The target is a universal stress protein from Paraburkholderia.

Target sequence: MNPTGGTNIAMTQSGSILVYYDGSPEAKCALERTGKLASSCGKRVHVLVVIDTVSAIASSAGMLSGAAYSVMVGATSVILDEAVLHLTAQGTVPRGHASQGGVVDAITRHAALVDADMIVVGYRRLRGLAKWLSSHPTLDQLVERSAGRTVVAVPVA

Starting minibinder sequence: SNEDVAFAFKLYRTKDGRRFVSAGLLDPNDRPRYPPREREFPDGDDDVSDAIYALFAELELAAEED

A model of the two together, with the target as the first chain:
């Protein structure tokens, strides 16, 4: 069997597009690209924002009190609204989703929930080849766990 | 000249258990810019990262200046 015969990078898909958004410059580039992708293929767009409680616990003991959590929820709501407005201005009517916990876990769960065949994330380049990807989630974890879905990485411009 | 180009990655496994990462560049019109490239990676060696880095480097080289 031709190794490329079982995979097709071309945009002939029946599922939806799930874009991860965290408000970062690279994520804004991912949003914009998703709008273009959706326009060209007529796919439904889902936006996912994540209250990253795993990172919050790792960076602060006790700061995950009710008050700290409420601040994170509020901030996440603001960036979700921003993403929906951005895509709407591009002519795409998205469905917004918010989740909490680990980012890769949330992405893979929601990709299954919305029948996504494409997951879109932003990334930043680092100097040097050893760590050229700086994204959260890390691209390799996402590709490994995406169950054969296409992962599209959009560089910050 | 490649600032609007996105990278697309897909992991798959053949029936005999061999693992591959497929990668391609998508131009601004969401068309593959070059034929997709694939790389097999060994079981239990490095994680998928080495295959991704290798494919990314190959695609960047192909995309540079034509």
């Amino acid at each position: 069997m031709n190794p490329t015969g079982g995979t097709n990078i071309a945009m002939t898909q029946s599922g939806s597009i799930l874009v991860y958004y965290d408000g970062s410059p690279e994520a804004k580039c991912a949003l914009e690209r998703t709008g273009k992708l959706a326009s060209s293929c007529g796919k439904r767009v889902h936006v996912l924002v994540v209250i990253d409680t795993v990172s919050a616990i790792a960076s602060s003991a006790g700061m995950l009190s009710g008050a700290a959590y409420s601040v994170m929820v509020g901030a996440t709501s603001v960036i979700l609204d921003e993403a929906v407005l951005h895509l709407t201005a591009q002519g795409t009517v998205p469905r917004g989703h918010a989740s909490q916990g680990g980012v890769v876990d949330a992405i893979t769960r929601h990709a299954a929930l919305v029948d996504a065949d494409m997951i879109v994330v932003g990334y930043r380049r680092l100097r040097g080849l050893a760590k050229w990807l700086s994204s959260h989630p890390t691209l390799d974890q996402l590709v490994e766990r995406s169950a054969g879905r296409t992962v599209v990485a959009v560089p910050v411009a | 000249s490649n600032e609007d180009v996105a990278f697309a990655f897909k992991l798959y496994r053949t029936k005999d258990g061999r693992r591959f990462v497929s990668a391609g560049l998508l131009d601004p019109n969401d068309r593959p810019r070059y034929p997709p490239r694939e790389r097999e990676f060994p079981d239990g060696d490095d994680d998928v990262s080495d295959a991704i880095y290798a494919l990314f480097a190959e695609l960047e080289l192909a995309a540079e200046e034509d």

All structures and binding outcomes described here are computed predictions, and none has been measured.

Round 1 makes the binder replacements F9->Y/S49->P, which are predicted to be tolerated. On the binder's first strand, Y9 keeps its backbone pairing with target V151 and its packing on V143, while its hydroxyl reaches the backbone of target L139. In the binder's helix, P49 gives up serine's hydrogen bond to target D140 but rests against D140 and V143. Gains and losses may cancel, and the starting design remains the reference.

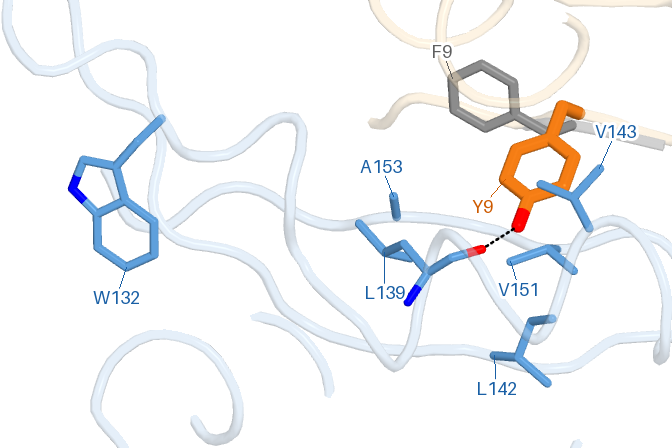
F9->Y is shown near target L139, V143 and V151, with the old side chain in gray, the new one in orange and target residues in blue. The close-ups each come from a single predicted structure, whose polar contacts are dashed; the description keeps to bonds found in a majority of the models.

Round 2, K10->G/D27->Q, ranks worse. In the reference, strand residue K10 lies against target G148, and the backbone of loop residue D27 hydrogen-bonds to target R33. The variant cannot be placed reliably on the target, so its contacts offer no explanation. Glycine generally destabilizes strands, which could contribute.

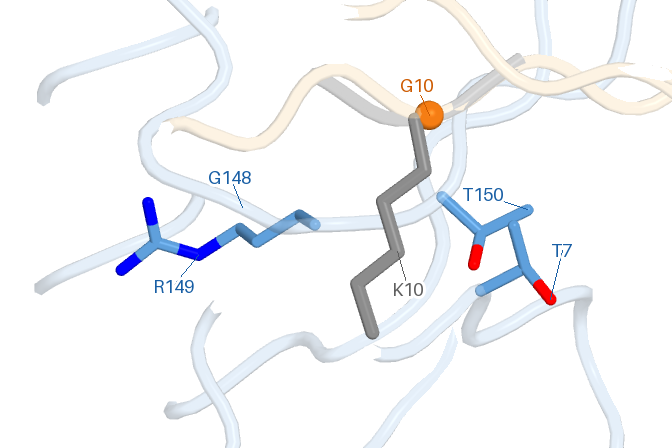
K10->G is shown with target G148, R149 and T150.

In round 3, V48->H/S49->R leaves the ranking about level. H48 keeps valine's packing on target E144, adds a hydrogen bond to it and also touches D140. R49 still lies against target D140, but its hydrogen bond goes to the backbone of L133 instead. This part of the helix appears to accept larger polar side chains beside the target's acids without benefiting, and the reference is unchanged.

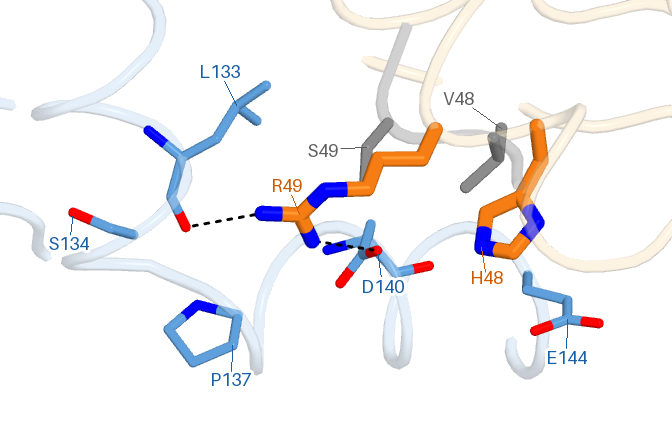
V48->H/S49->R is shown with target L133, D140 and E144.

Round 4 tests Y12->F/E60->N, with no appreciable predicted effect. Strand residue Y12 packs on target T7, whereas F12 only grazes G6. In the helix, the shorter, neutral N60 loses glutamate's salt bridge to target R125 and finds no lasting partner. Neither original contact seems essential, and the reference stays.

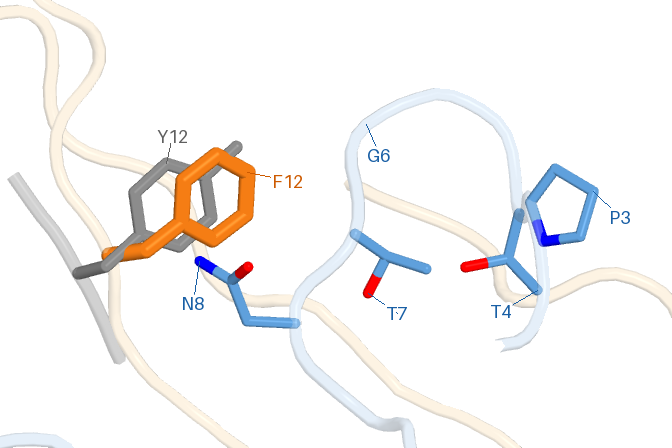
Y12->F is shown with target G6, T7 and N8.

For round 5, F7->I/D30->N, predicted binding is stronger. I7 preserves the backbone pairing with target A153 but loses the ring's packing on Y123. In the loop, N30 turns a salt bridge with target R33 into a neutral hydrogen bond and stays against L37. The binder shifts, bringing its Y53 onto target L129 and A130 and its F56 onto L129, while its P32 leaves target A10.

Isoleucine suits strands, and the new seating of the helix may explain the gain, but neither replacement is tested alone. Both enter the reference.

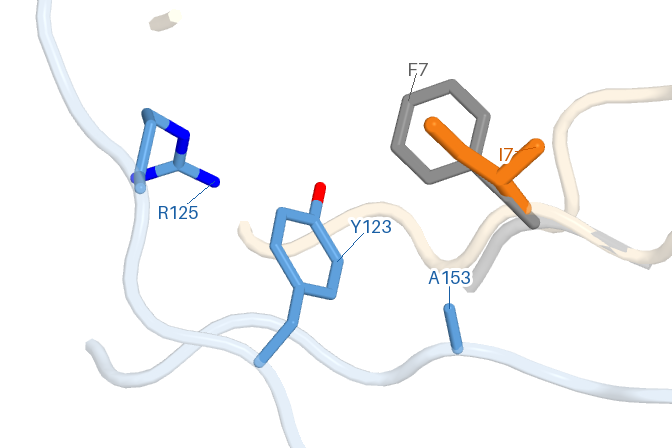
F7->I is shown with target Y123, R125 and A153.

Round 6, I7->A/V48->L, is predicted to be tolerated. A7 still pairs with target A153, suggesting that the backbone matters more here than the side chain. L48 keeps valine's contact with target E144 but not with D140. Binder Y53 and F56 also lose touch with target A130 and L129, respectively, at little apparent cost. The reference is retained.

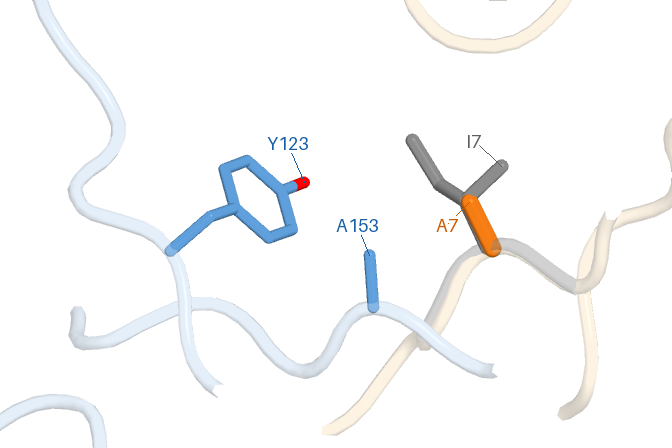
I7->A is shown with target Y123 and A153.

The predicted effect of round 7, A6->L/E60->G, is negative. Strand residue A6 packs only on target V154, while L6 spreads onto R33, L37 and V152 as well. Binder N30 loses its hydrogen bond to target R33 and bonds to S40 instead. G60 loses only a faint contact with target L129. Leucine may crowd the arrangement around R33, or glycine may weaken the helix, and both are dropped.

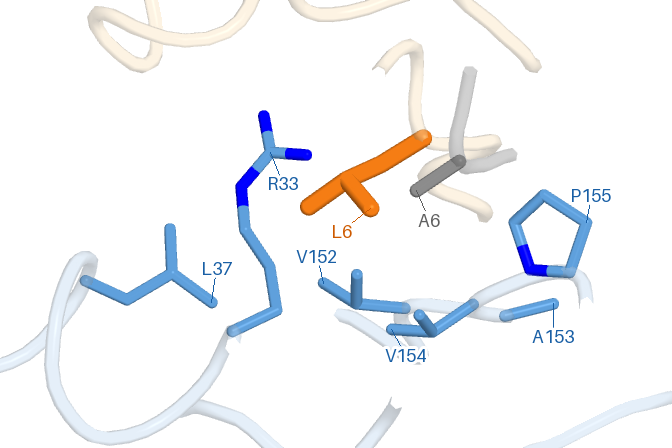
A6->L is shown with target R33, L37, V152 and V154.

Round 8 combines F9->Y/Y53->L and ranks worse than the reference. Y9, like phenylalanine, packs on target V143 and pairs with V151, this time without the hydrogen bond seen in round 1. Helix residue L53 touches the same target L129, A130 and L133 as tyrosine. These unchanged contacts do not account for the decline, and the pair is set aside.

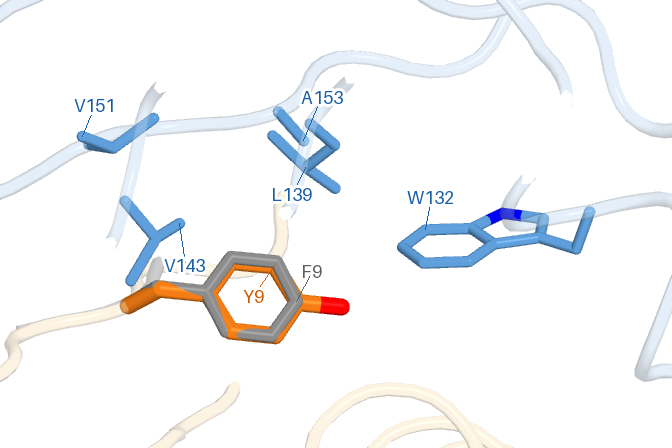
F9->Y is shown with target W132, L139, V143 and V151.

In round 9, L11->A/I52->M is predicted to be advantageous. Strand position 11 trades leucine's packing on target E144 for alanine's on V143, and R19 on the binder's second strand gains a salt bridge with E144. In the helix, M52 keeps isoleucine's contacts with target D140 and V143 and extends to W132 and L139. Binder I7 and L26 settle onto target Y123 and V152, although binder Y53 and F56 lose some packing.

Plausibly, flexible methionine fills the hydrophobic patch better while alanine frees the acid for a charged partner. The two are carried forward together in the new reference.

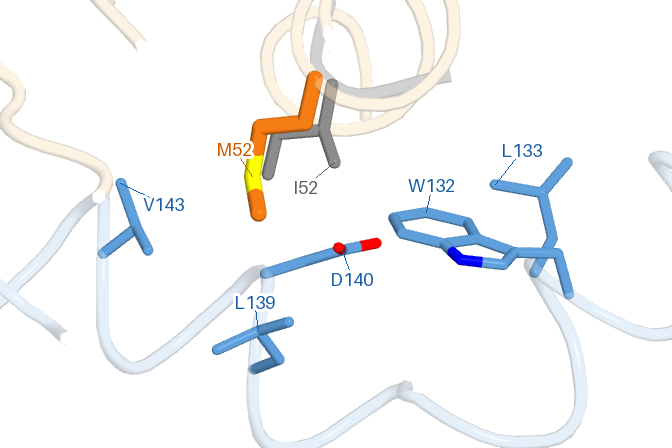
I52->M is shown with target W132, L139, D140 and V143.

Predicted binding is weaker in round 10, D4->S/V48->T. Loop residue S4 keeps the backbone hydrogen bond to target R33. T48 stays on target E144 but leaves D140, and binder I7 comes off target Y123. Threonine is less hydrophobic than valine and may pack less well here, though losing D140 is tolerated in round 6. Neither replacement is kept.

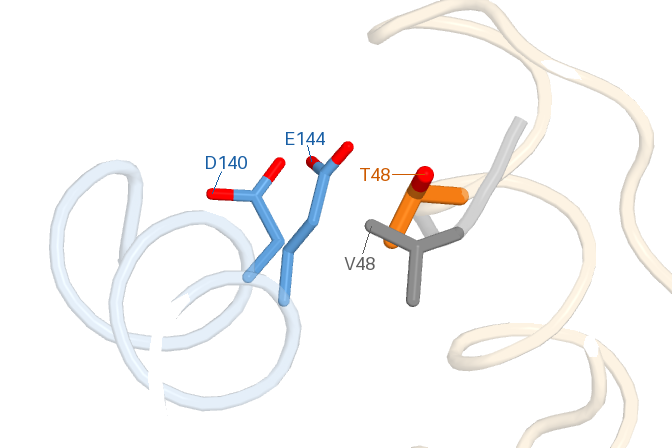
V48->T is shown with target D140 and E144.

Round 11, A6->F/F9->W, is predicted to be severely damaging. F6 adds target R33 to alanine's contact with V154, and W9 adds target W132 while keeping V143 and the V151 pairing. However, the binder shifts, the backbones of its D4 and L26 let go of target R33, and L26 leaves target V152. The larger rings probably do not fit beside the paired strands. As in round 7, bulk at position 6 accompanies disruption at R33, and the reference stands.

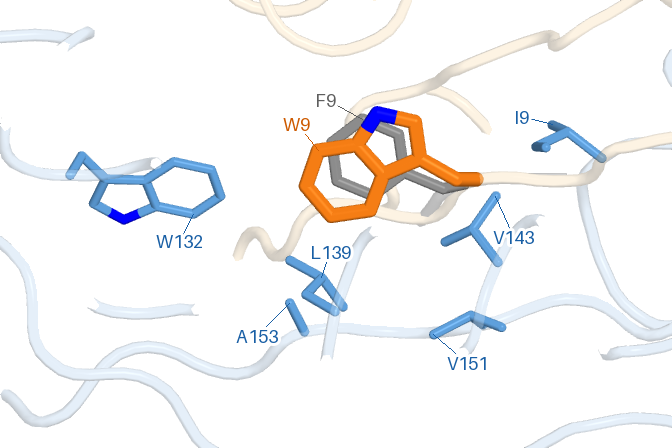
F9->W is shown with target W132, L139, V143 and V151.

With N2->Y/P36->L, round 12 ranks about the same. Near the binder's N terminus, Y2 packs on target R125, which asparagine only brushes. Loop position 36 has no persistent target contact as either residue. The added contact at the rim appears to be worth little, and the pair is not adopted.

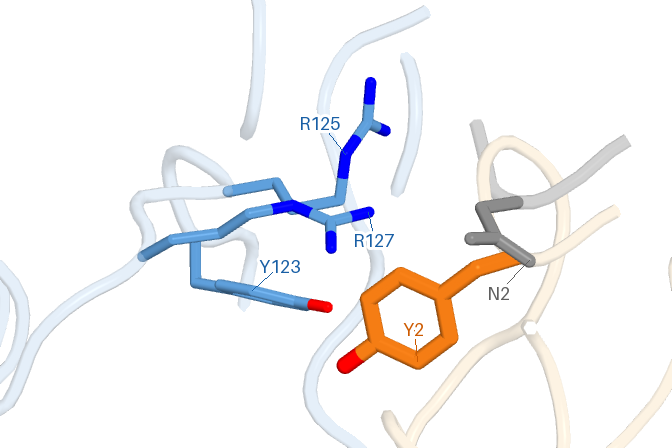
N2->Y is shown with target Y123, R125 and R127.

Round 13, D4->G/S49->G, ranks better. G4 retains the backbone hydrogen bond to target R33, which needs no side chain. G49 gives up serine's hydrogen bond and packing with target D140, and only skims L129, W132, L133 and D140. Meanwhile, binder N30 gains packing on target R33, and binder E64 forms a salt bridge with target R127. Removing side chains may let the loop and helix settle more favorably, though the glycines' separate effects are unknown. Both join the reference.

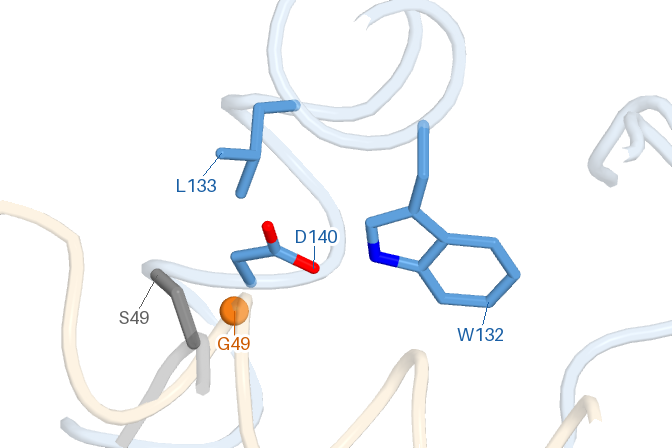
S49->G is shown with target W132, L133 and D140.

Round 14 brings L26->E/G49->W, and predicted binding is much weaker. On the second strand, E26 still touches target V152 but loses the backbone hydrogen bond to R33. W49 packs on target W132 and D140, where glycine makes only light contact. The binder moves, its D27 and N30 also lose their hydrogen bonds to target R33, and its I7 leaves target Y123. A charge against hydrophobic V152, a rigid ring wedged under the helix, or both could be responsible. The pair is discarded.

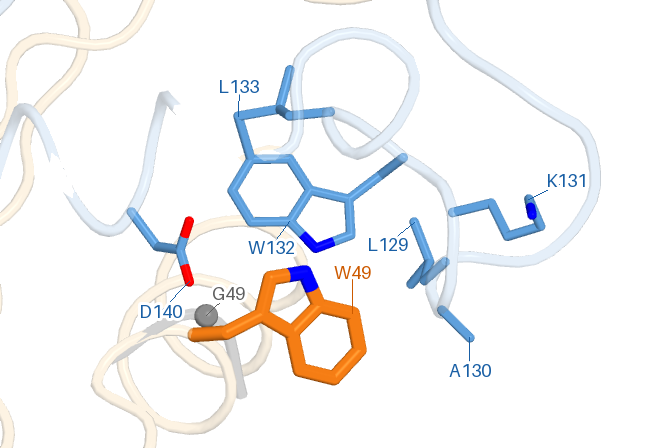
G49->W is shown with target L129, W132, L133 and D140.

The predicted effect of round 15, V5->D/Y53->Q, is roughly neutral. Loop position 5 stays at the fringe, near target R33 and P155. In the reference, Y53 packs on target G128, L129 and W132 and hydrogen-bonds to the G128 backbone, whereas Q53 bonds to the backbone of target A130. Binder I7, L26 and E64 also lose side-chain contacts. The ring at position 53 seems dispensable, at least when a polar group can still reach the target backbone. The reference does not change.

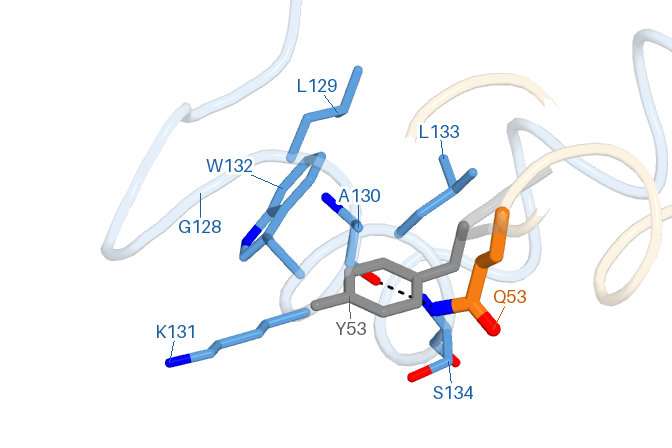
Y53->Q is shown with target G128, L129, A130 and W132.

Round 16, V21->A/Y53->P, ranks far worse. Strand position 21 loses a marginal contact with target V143, and P53 exchanges all of tyrosine's interactions for packing on target L133. The binder shifts, its M52 leaves target W132 and L139, and its F9 moves from W132 to L139. Proline in mid-helix probably distorts the segment carrying M52, although alanine might also loosen the binder's core. Neither is retained.

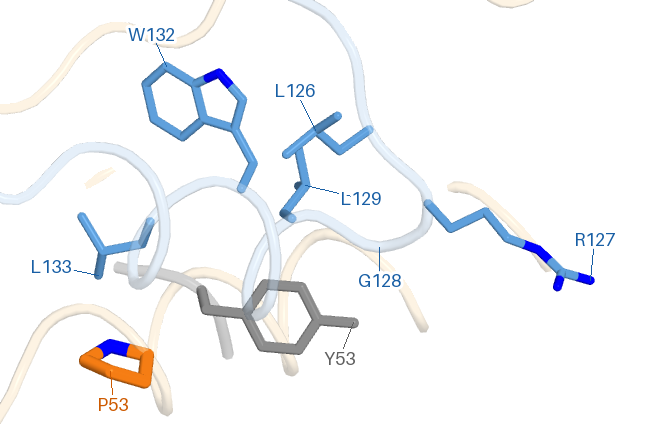
Y53->P is shown with target G128, L129, W132 and L133.

In round 17, A8->S/V48->T is predicted to be damaging. Strand residue S8 has the same faint contacts with target T150, V151 and V152 as alanine. T48 again keeps target E144 and loses D140. Its presence in both this round and round 10 casts suspicion on threonine, but it is never tested alone. The reference stays as it is.

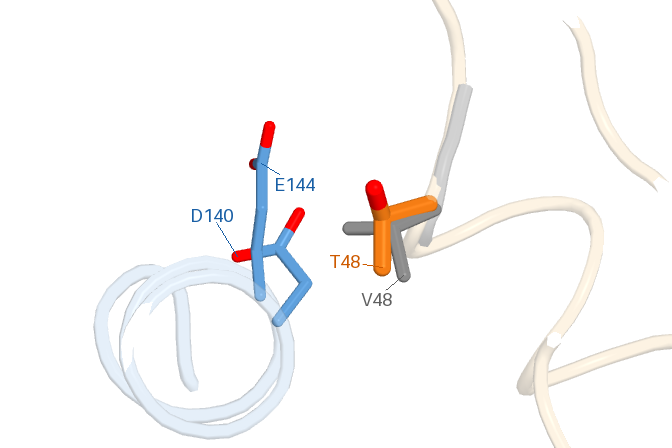
V48->T is shown with target D140 and E144.

The best design is the reference from round 13, which carries D4->G/F7->I/L11->A/D30->N/S49->G/I52->M. It ranks far better than the start, and its interface is predicted with confidence.

Final sequence: SNEGVAIAFKAYRTKDGRRFVSAGLLDPNNRPRYPPREREFPDGDDDVGDAMYALFAELELAAEED

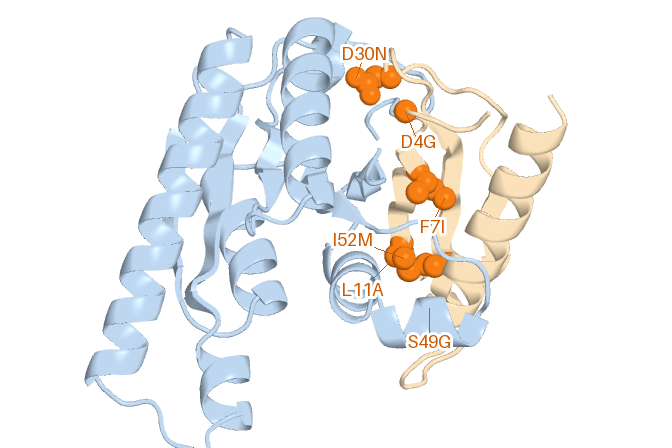
The final complex is shown with the target in pale blue, the binder in pale orange and the side chains that differ from the start as orange spheres.

The predictions favor a binder strand that pairs with target A153 and V151 through the backbones of positions 7 and 9. The preferred side chains along it are alanine at 6 against target V154, isoleucine at 7 against Y123, phenylalanine at 9 against W132 and V143, and alanine at 11. They also favor holding target R33 with the backbones of binder positions 4, 26 and 27 and the amide of N30, with hydrophobic L26 resting on target V152.

In the helix, the favored arrangement has valine at 48, glycine at 49 and methionine at 52, the latter spanning target W132, L139, D140 and V143. Binder Y53 and F56 add packing on W132, although glutamine is tolerated at 53. Salt bridges link binder R19, E60 and E64 to target E144, R125 and R127, and those from the helix appear dispensable.

Because replacements are tested in pairs, the warnings are inferences. The predictions argue against bulk at binder position 6, tryptophan at 9 or 49, glycine at 10, a charge at 26, threonine at 48, and leucine or proline at 53. Above all, they disfavor extra packing that comes at the cost of the hydrogen bonds to target R33 or of M52's place on the hydrophobic patch.